# Fitting a minibinder to the helices of a WXG100 protein

The site is a long, mostly nonpolar helical surface, where aromatic rings, aliphatic side chains and very small residues lie among scattered charges. A binder has to cover this uneven relief while accommodating the polar groups. The target is a WXG100 family type VII secretion target from Nocardia, and the binder is a 77-residue minibinder. Every structure and binding effect described here is computed, not measured.

Target sequence: MSHSVDLDLLDSVIARLKGFEEFFVDQITAFDTAISRLQTGWEGDAATAQADAHRRLMAAAQDIRDGVGDMRRAAEAAHTNYTQAIAANVAMWRS

Starting design: MAIEEYAVELVEKYSDEEALEILKEEYSDDAAEVAFLGAKILRMLRKNAKDFPIMRRFAKIFKEIYEEILEAMERNQ

Predicted complex (target, then binder):
Amino acid sequence: MSHSVDLDLLDSVIARLKGFEEFFVDQITAFDTAISRLQTGWEGDAATAQADAHRRLMAAAQDIRDGVGDMRRAAEAAHTNYTQAIAANVAMWRS
Amino acid sequence: MAIEEYAVELVEKYSDEEALEILKEEYSDDAAEVAFLGAKILRMLRKNAKDFPIMRRFAKIFKEIYEEILEAMERNQ
Repeated sequence: MSHSVDLDLLDSVIARLKGFEEFFVDQITAFDTAISRLQTGWEGDAATAQADAHRRLMAAAQDIRDGVGDMRRAAEAAHTNYTQAIAANVAMWRS
Repeated sequence: MAIEEYAVELVEKYSDEEALEILKEEYSDDAAEVAFLGAKILRMLRKNAKDFPIMRRFAKIFKEIYEEILEAMERNQ
């Protein structure tokens, strides 16, 4: 048997997902700024390895940010579709 | 097994297209998309948490949100 949809909970969690999206961007941006300041004056192979790691982190962060945005939009679309399906079912029962 | 861990296993074992199709057997198309995208995000966070501790905190927070969003789409009456 299929589970029912909890639209109020879905609304609440979509808002939390948007909050996470903003929090993630803010934290990664602050981290990027801090690391960029520290990289001034680094030398040698250790500095090269650290710059590579930083670049890989920021690339991964961009991919994660894009994914979270896509997930939020998919969840918002799901909420809209559930709402329309429920309205159609209610209209059917009024006959 | 927890539904989020099942979804992560699917995206690890199968191509994106195959994993999404399997999820559509258990969810509506919309819910399957959300489950699929969330699983990819959680996997990326966990992989990067091995090298970047900041990602560990993100993985914990995101996992809680992901669990609840899937529960909202799958709740018993």

At the start, binder helix 3 runs along the target from D63 to N81. Binder helix 4 mainly covers target L9 to F31, setting its F58 among target F20, F23 and F24. Edits always name binder residues, and each trial is made on and compared with the working design, the best so far.

## 1. D51E

D51E is predicted to strengthen binding. At the end of binder helix 3, aspartate only grazes target R56, whereas glutamate forms a salt bridge with it, probably because the extra methylene brings the charges within reach. Binder M73 also gains contact with target L10. The edit enters the working design.

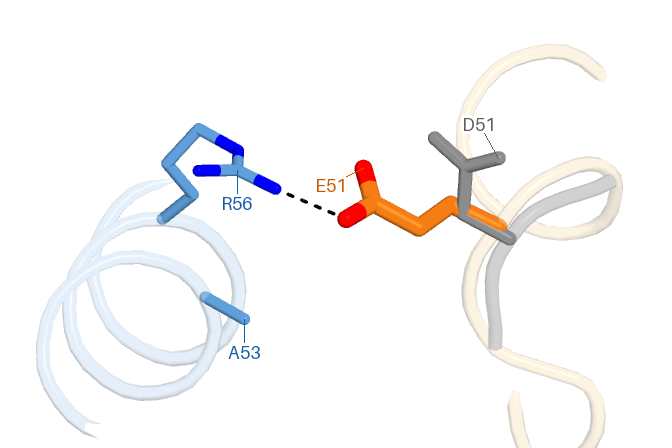
D51E beside target A53 and R56, with the old side chain gray, the new one orange and target residues blue. Only one of the repeated predictions is pictured each time, with dashes for its possible hydrogen bonds; the description keeps to bonds found in a majority of the models.

## 2. A72E + R75K

A72E + R75K is predicted to weaken binding, and is not kept. Binder position 72 still rests against target L9 and L10 but loses its backbone hydrogen bond to target D6. Binder K75 meets target M1, where arginine brushed target S4 and D6. A carboxylate beside leucines is a plausible cost, though neither edit is isolated.

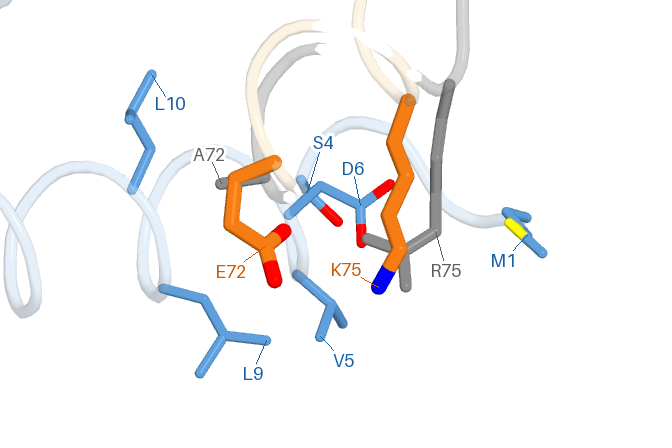
A72E + R75K with target M1, S4, V5, D6, L9 and L10.

## 3. G38V

With G38V, binding is predicted to weaken greatly. This glycine in binder helix 3 lies just within reach of target M71. With valine, the binder sits differently and position 38 meets target F31, suggesting that the original arrangement has no room for a branched side chain. Glycine stays.

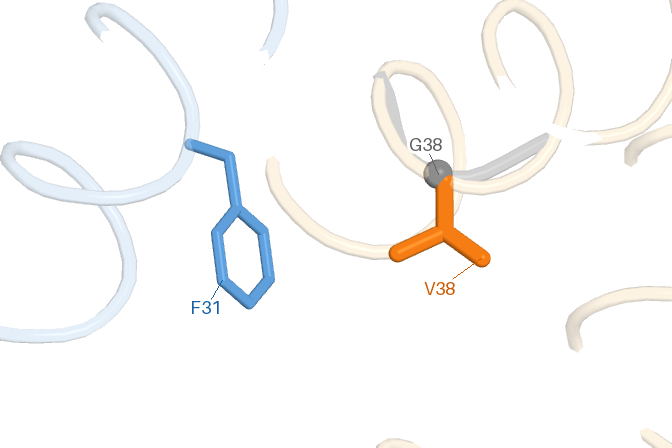
G38V with target F31, the earlier binder superimposed on the new pose.

## 4. F58L + E68I

F58L + E68I leaves predicted binding about the same. In binder helix 4, L58 keeps the target's aromatic cluster but loses target I28, while I68 keeps target V13 and gives up the salt bridge to target R16. New contacts may compensate: binder R57 hydrogen-bonds to target Q27, and binder I61 reaches target F23. The working design is unchanged.

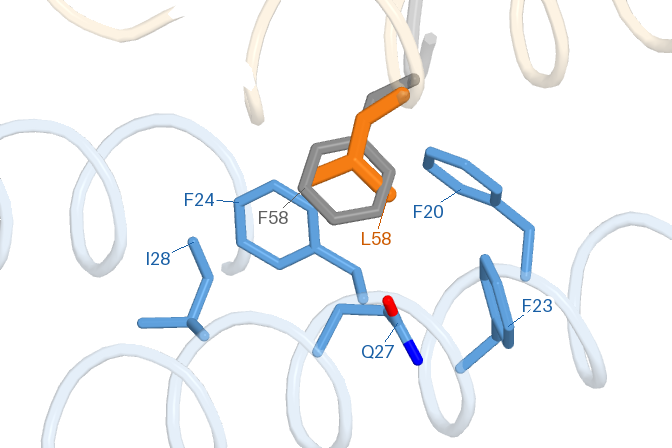
F58L among target F20, F23, F24, Q27 and I28.

## 5. I65W + R75Y + Q77T

Together, I65W + R75Y + Q77T are predicted to weaken binding severely, and are discarded. The binder can no longer be placed reliably. Beforehand, its I65 lies against target R16, L17 and F20, while its R75 and Q77 make little or no contact. Crowding by tryptophan is therefore a reasonable but unconfirmed explanation.

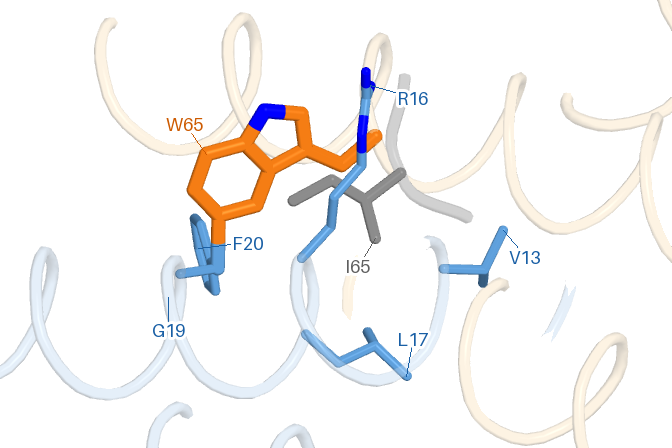
I65W with target V13, R16, L17, G19 and F20.

## 6. M44R + I69L + M73L

M44R + I69L + M73L is predicted to strengthen binding greatly, and all three edits are carried forward. Binder R44 only skims target D63 and I64, where methionine packed, although its charge may complement the aspartate. Binder L69 keeps target V13 and trades target L17 for A75, and binder L73 retains target L10 and Y82. These modest shifts do not explain so large a gain or single out an edit.

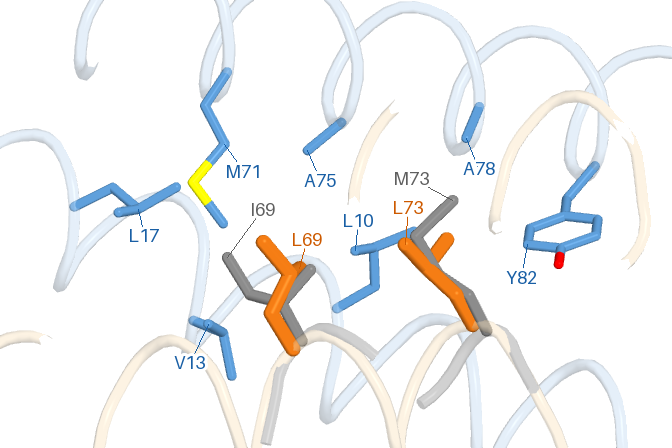
I69L + M73L with target L10, V13, L17, M71, A75, A78 and Y82.

## 7. E51M + F58L

E51M + F58L is predicted to weaken binding sharply, and is dropped. Uncharged binder M51 loses the salt bridge to target R56, and binder L58 again falls short of target I28. A new bridge from binder R44 to target D63 does not rescue the design. Trials 1 and 4 point toward the lost glutamate as the cause, though F58L now has different company.

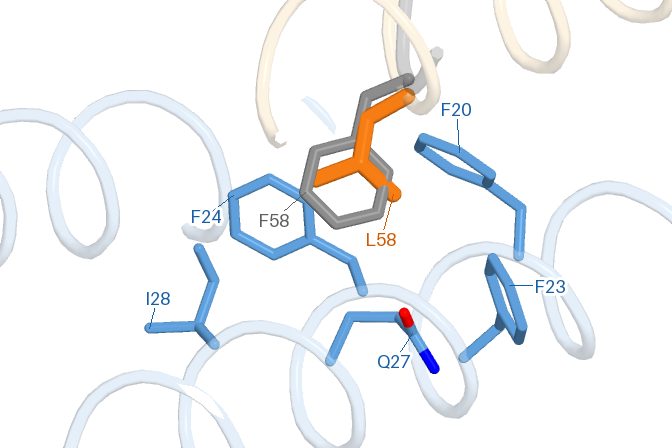
F58L beside target F20, F23, F24, Q27 and I28.

## 8. I65M + L73I

With I65M + L73I, predicted binding weakens greatly, so neither edit stays. Binder M65 touches target R16, L17 and F20, as isoleucine does. In the binder's terminal loop, I73 leaves target L10 and Y82 for A78. Both edits preserve hydrophobicity, which suggests that branching or flexibility matters here.

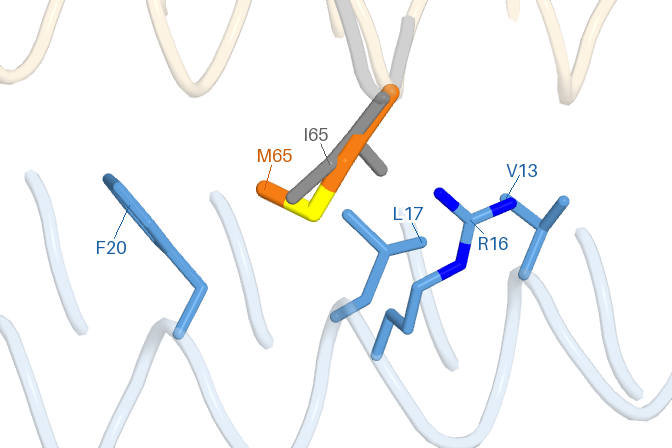
I65M with target V13, R16, L17 and F20.

## 9. D30Q + F62K + I65A

D30Q + F62K + I65A is predicted to weaken binding severely, and is set aside. No dependable complex emerges. In the working design, binder D30 hydrogen-bonds to target N81, while binder F62 and I65 both cover target L17 and F20. Burying a lysine while shrinking its neighbour probably disrupts this nonpolar patch, but the effects cannot be separated.

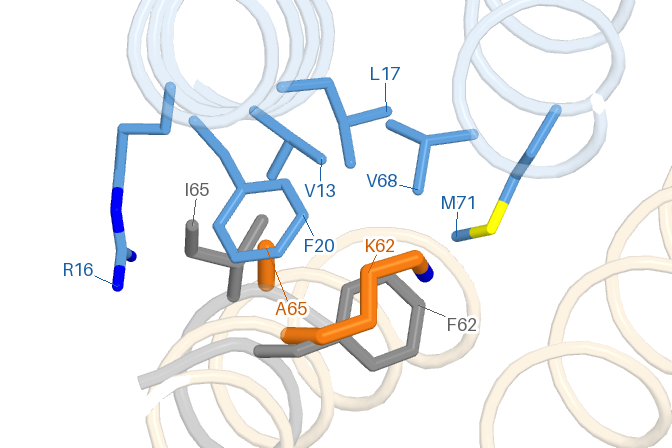
F62K + I65A with target V13, R16, L17, F20, V68 and M71.

## 10. L37V + I54L

The pair L37V + I54L is predicted to weaken binding greatly. Binder V37 still meets target D70 and M71, but binder L54 loses target F31 and only grazes target I28. Binder V34 also leaves target A75. Small changes in aliphatic shape apparently loosen the fit, with either edit a possible cause. Neither is kept.

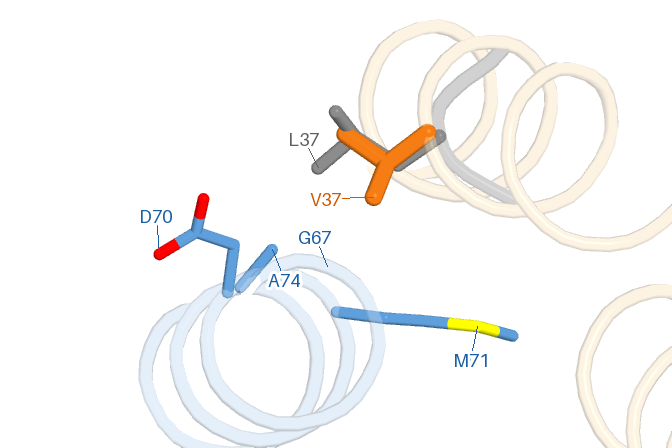
L37V with target G67, D70, M71 and A74.

## 11. G38I

G38I is predicted to weaken binding severely. Glycine's light touch on target M71 gives way to a complex too uncertain to interpret. Taken with G38V, this suggests that binder helix 3 cannot accommodate a branched side chain here, and the working design keeps G38.

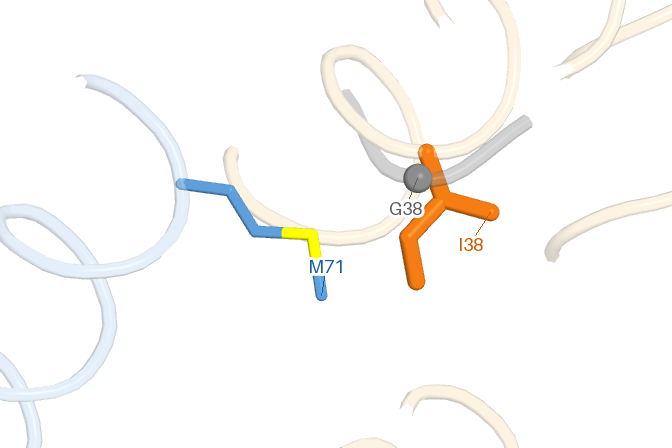
G38I beside target M71.

## 12. R44L + L73A

R44L + L73A is predicted to weaken binding sharply, and is not adopted. The binder's placement becomes unreliable, leaving only the old contacts as a guide. Leucine removes a positive charge near target D63, and alanine removes most of the side chain that covers target L10 and Y82. Either loss could matter.

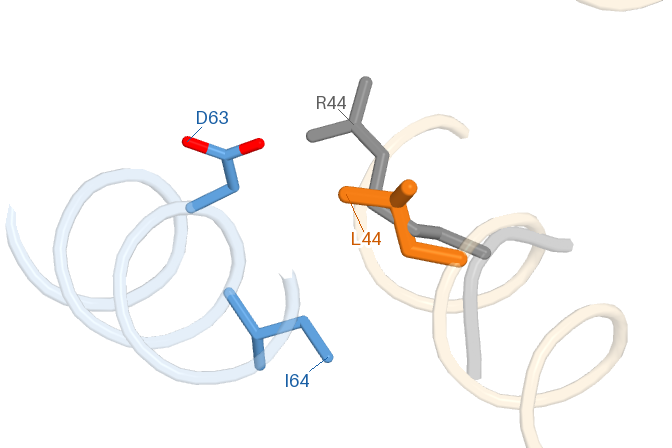
R44L with target D63 and I64.

## 13. I54V + L69F

With I54V + L69F, binding is predicted to weaken, so the working design stands. The shorter binder V54 loses target F31. Binder F69 keeps target V13 and A75 and adds target L10, I14, L17 and M71, but binder Y66 and L73 lose their contacts with target M71 and L10, respectively. The ring may gain its surface by displacing its neighbours.

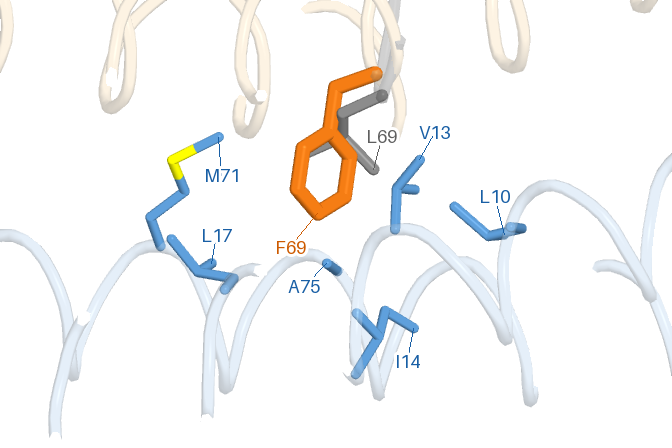
L69F among target L10, V13, I14, L17, M71 and A75.

## 14. I3M + R44M + L73M

I3M + R44M + L73M is predicted to weaken binding greatly, and is discarded. Binder position 3 stays away from the interface. Binder M44 regains packing against target D63 and I64, while binder M73 only brushes target L10, A78 and Y82. Since binder L69 remains, R44, L73 or both probably contribute to the gain in trial 6, although an indirect effect of I3M is possible.

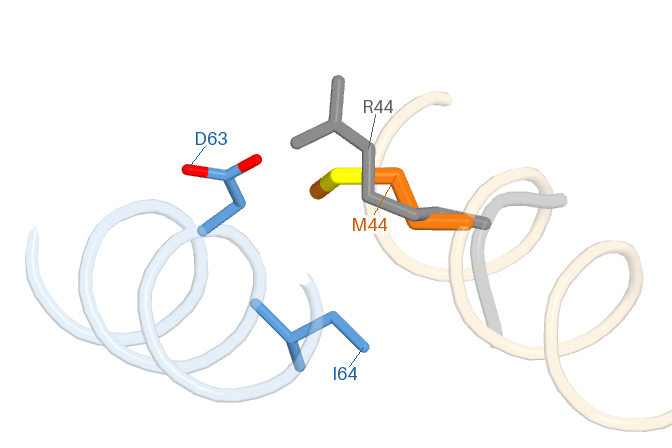
R44M with target D63 and I64.

## 15. M55T

M55T alone is predicted to weaken binding sharply. From early in binder helix 4, methionine spans target F24 and I64, whereas threonine merely grazes target L57. Binder N48 picks up target I64, but a short polar side chain at position 55 probably leaves the space between the target helices underfilled. Methionine stays.

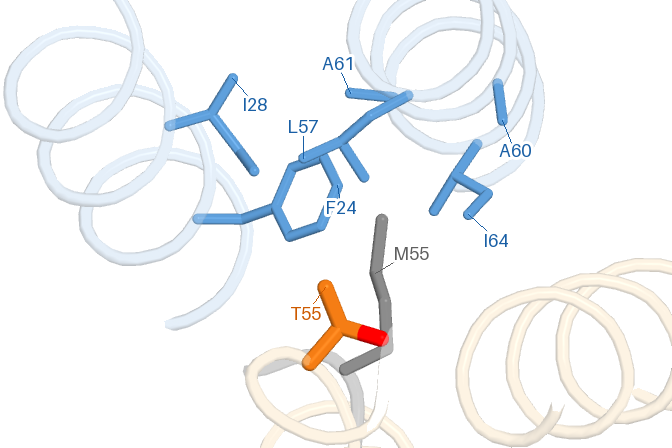
M55T with target F24, I28, L57, A60, A61 and I64.

## 16. F52W + F58Y

F52W + F58Y is predicted to weaken binding, and is not kept. In the loop before binder helix 4, W52 holds target R56 and L57, as phenylalanine does. Binder Y58 gains a hydrogen bond to target Q27 but loses target I28. That bond may not repay the cost of desolvating a hydroxyl, or the larger indole may fit less well.

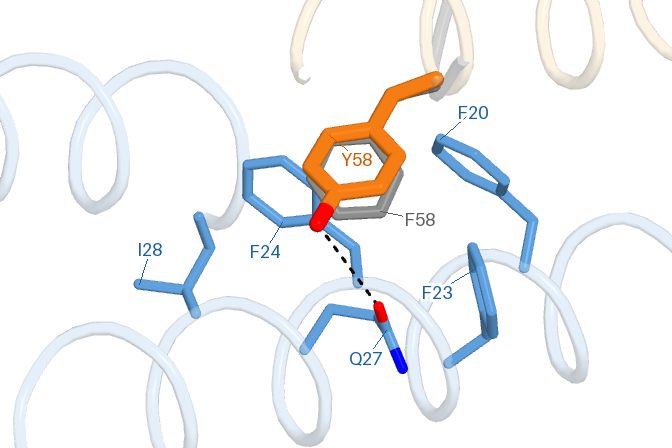
F58Y among target F20, F23, F24, Q27 and I28.

## 17. A72G

With A72G, binding is predicted to weaken greatly. Alanine's methyl group rests on target L9 and L10, which glycine only skims, and the salt bridge from binder R75 to target D6 disappears. Glycine probably both removes packing and loosens the end of binder helix 4. Alanine is retained.

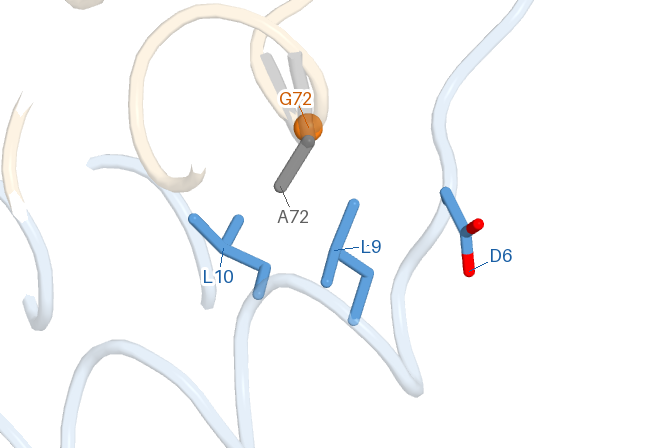
A72G with target D6, L9 and L10.

## 18. D30M + I41V

D30M + I41V is predicted to strengthen binding, and both edits join the working design. Binder M30 exchanges a hydrogen bond to target N81 for packing across target A78, N81 and Y82. Binder V41 keeps target G67 and V68 but releases target M71. Binder E33 gains target A74, and binder F62 gains target V68. Longer reach at one position and less bulk at the other may seat helix 3 better, but neither edit is tested alone.

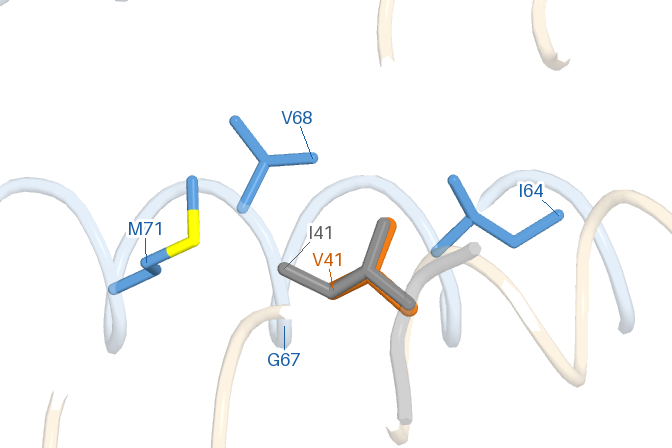
I41V with target I64, G67, V68 and M71.

## 19. V41F

V41F is predicted to weaken binding severely, so valine stays. The ring adds target I64 and M71 to valine's contacts with target G67 and V68. Meanwhile binder E33, F52 and M55 lose target A74, A53 and I64, respectively. Bulk opposite the target's glycine may wedge the helices apart.

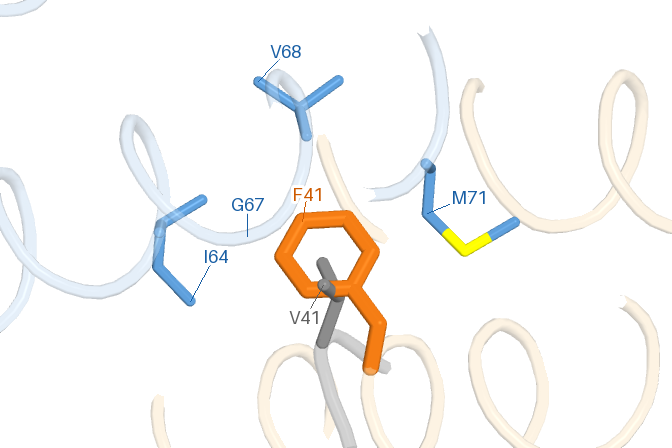
V41F with target I64, G67, V68 and M71.

## What this target wants from a binder

The best design comes from trial 18 and carries D30M + I41V + M44R + D51E + I69L + M73L. It is predicted to bind far more strongly than the starting design, with a confidently modelled interface.

Final design: MAIEEYAVELVEKYSDEEALEILKEEYSDMAAEVAFLGAKVLRRLRKNAKEFPIMRRFAKIFKEIYEELLEALERNQ

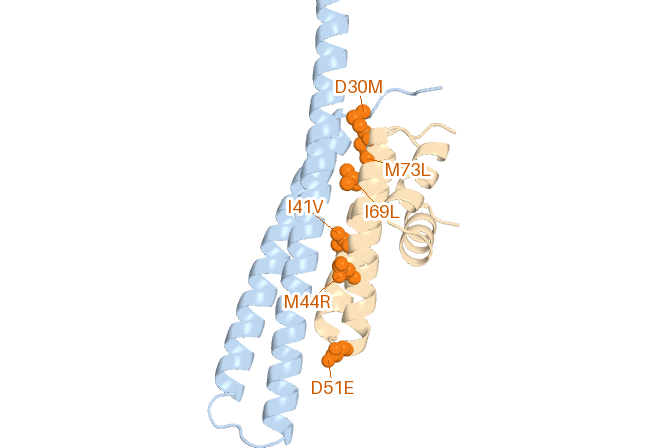
The final complex, with the target pale blue, the binder pale orange and side chains that differ from the start as orange spheres.

The predictions favor a closely fitted nonpolar face on two binder helices. On helix 4, F58, I61, F62 and I65 surround target F20, I54 meets target F31, and the long M55 bridges target F24 and I64. Farther along, binder L69, A72 and L73 cover the patch formed by target L9, L10 and V13, where even alanine's methyl group appears important. On helix 3, binder V34, L37, V41 and L45 supply aliphatic packing, and glycine is favored over valine or isoleucine at position 38.

Toward the edges, the predictions favor a glutamate at binder position 51, long enough to reach target R56. Binder R44 near target D63 and binder M30 against target Y82 also belong to favored combinations, though their separate contributions are unknown.

The clearest things to avoid, according to single-edit predictions, are branching at binder position 38, an aromatic ring at 41, a short polar residue at 55 and glycine at 72. Combined edits also caution against placing charge in the nonpolar face or reshaping binder I54 and I65. An added contact or hydrogen bond does not by itself improve predicted binding, so each side chain is best judged together with what its neighbours gain or lose.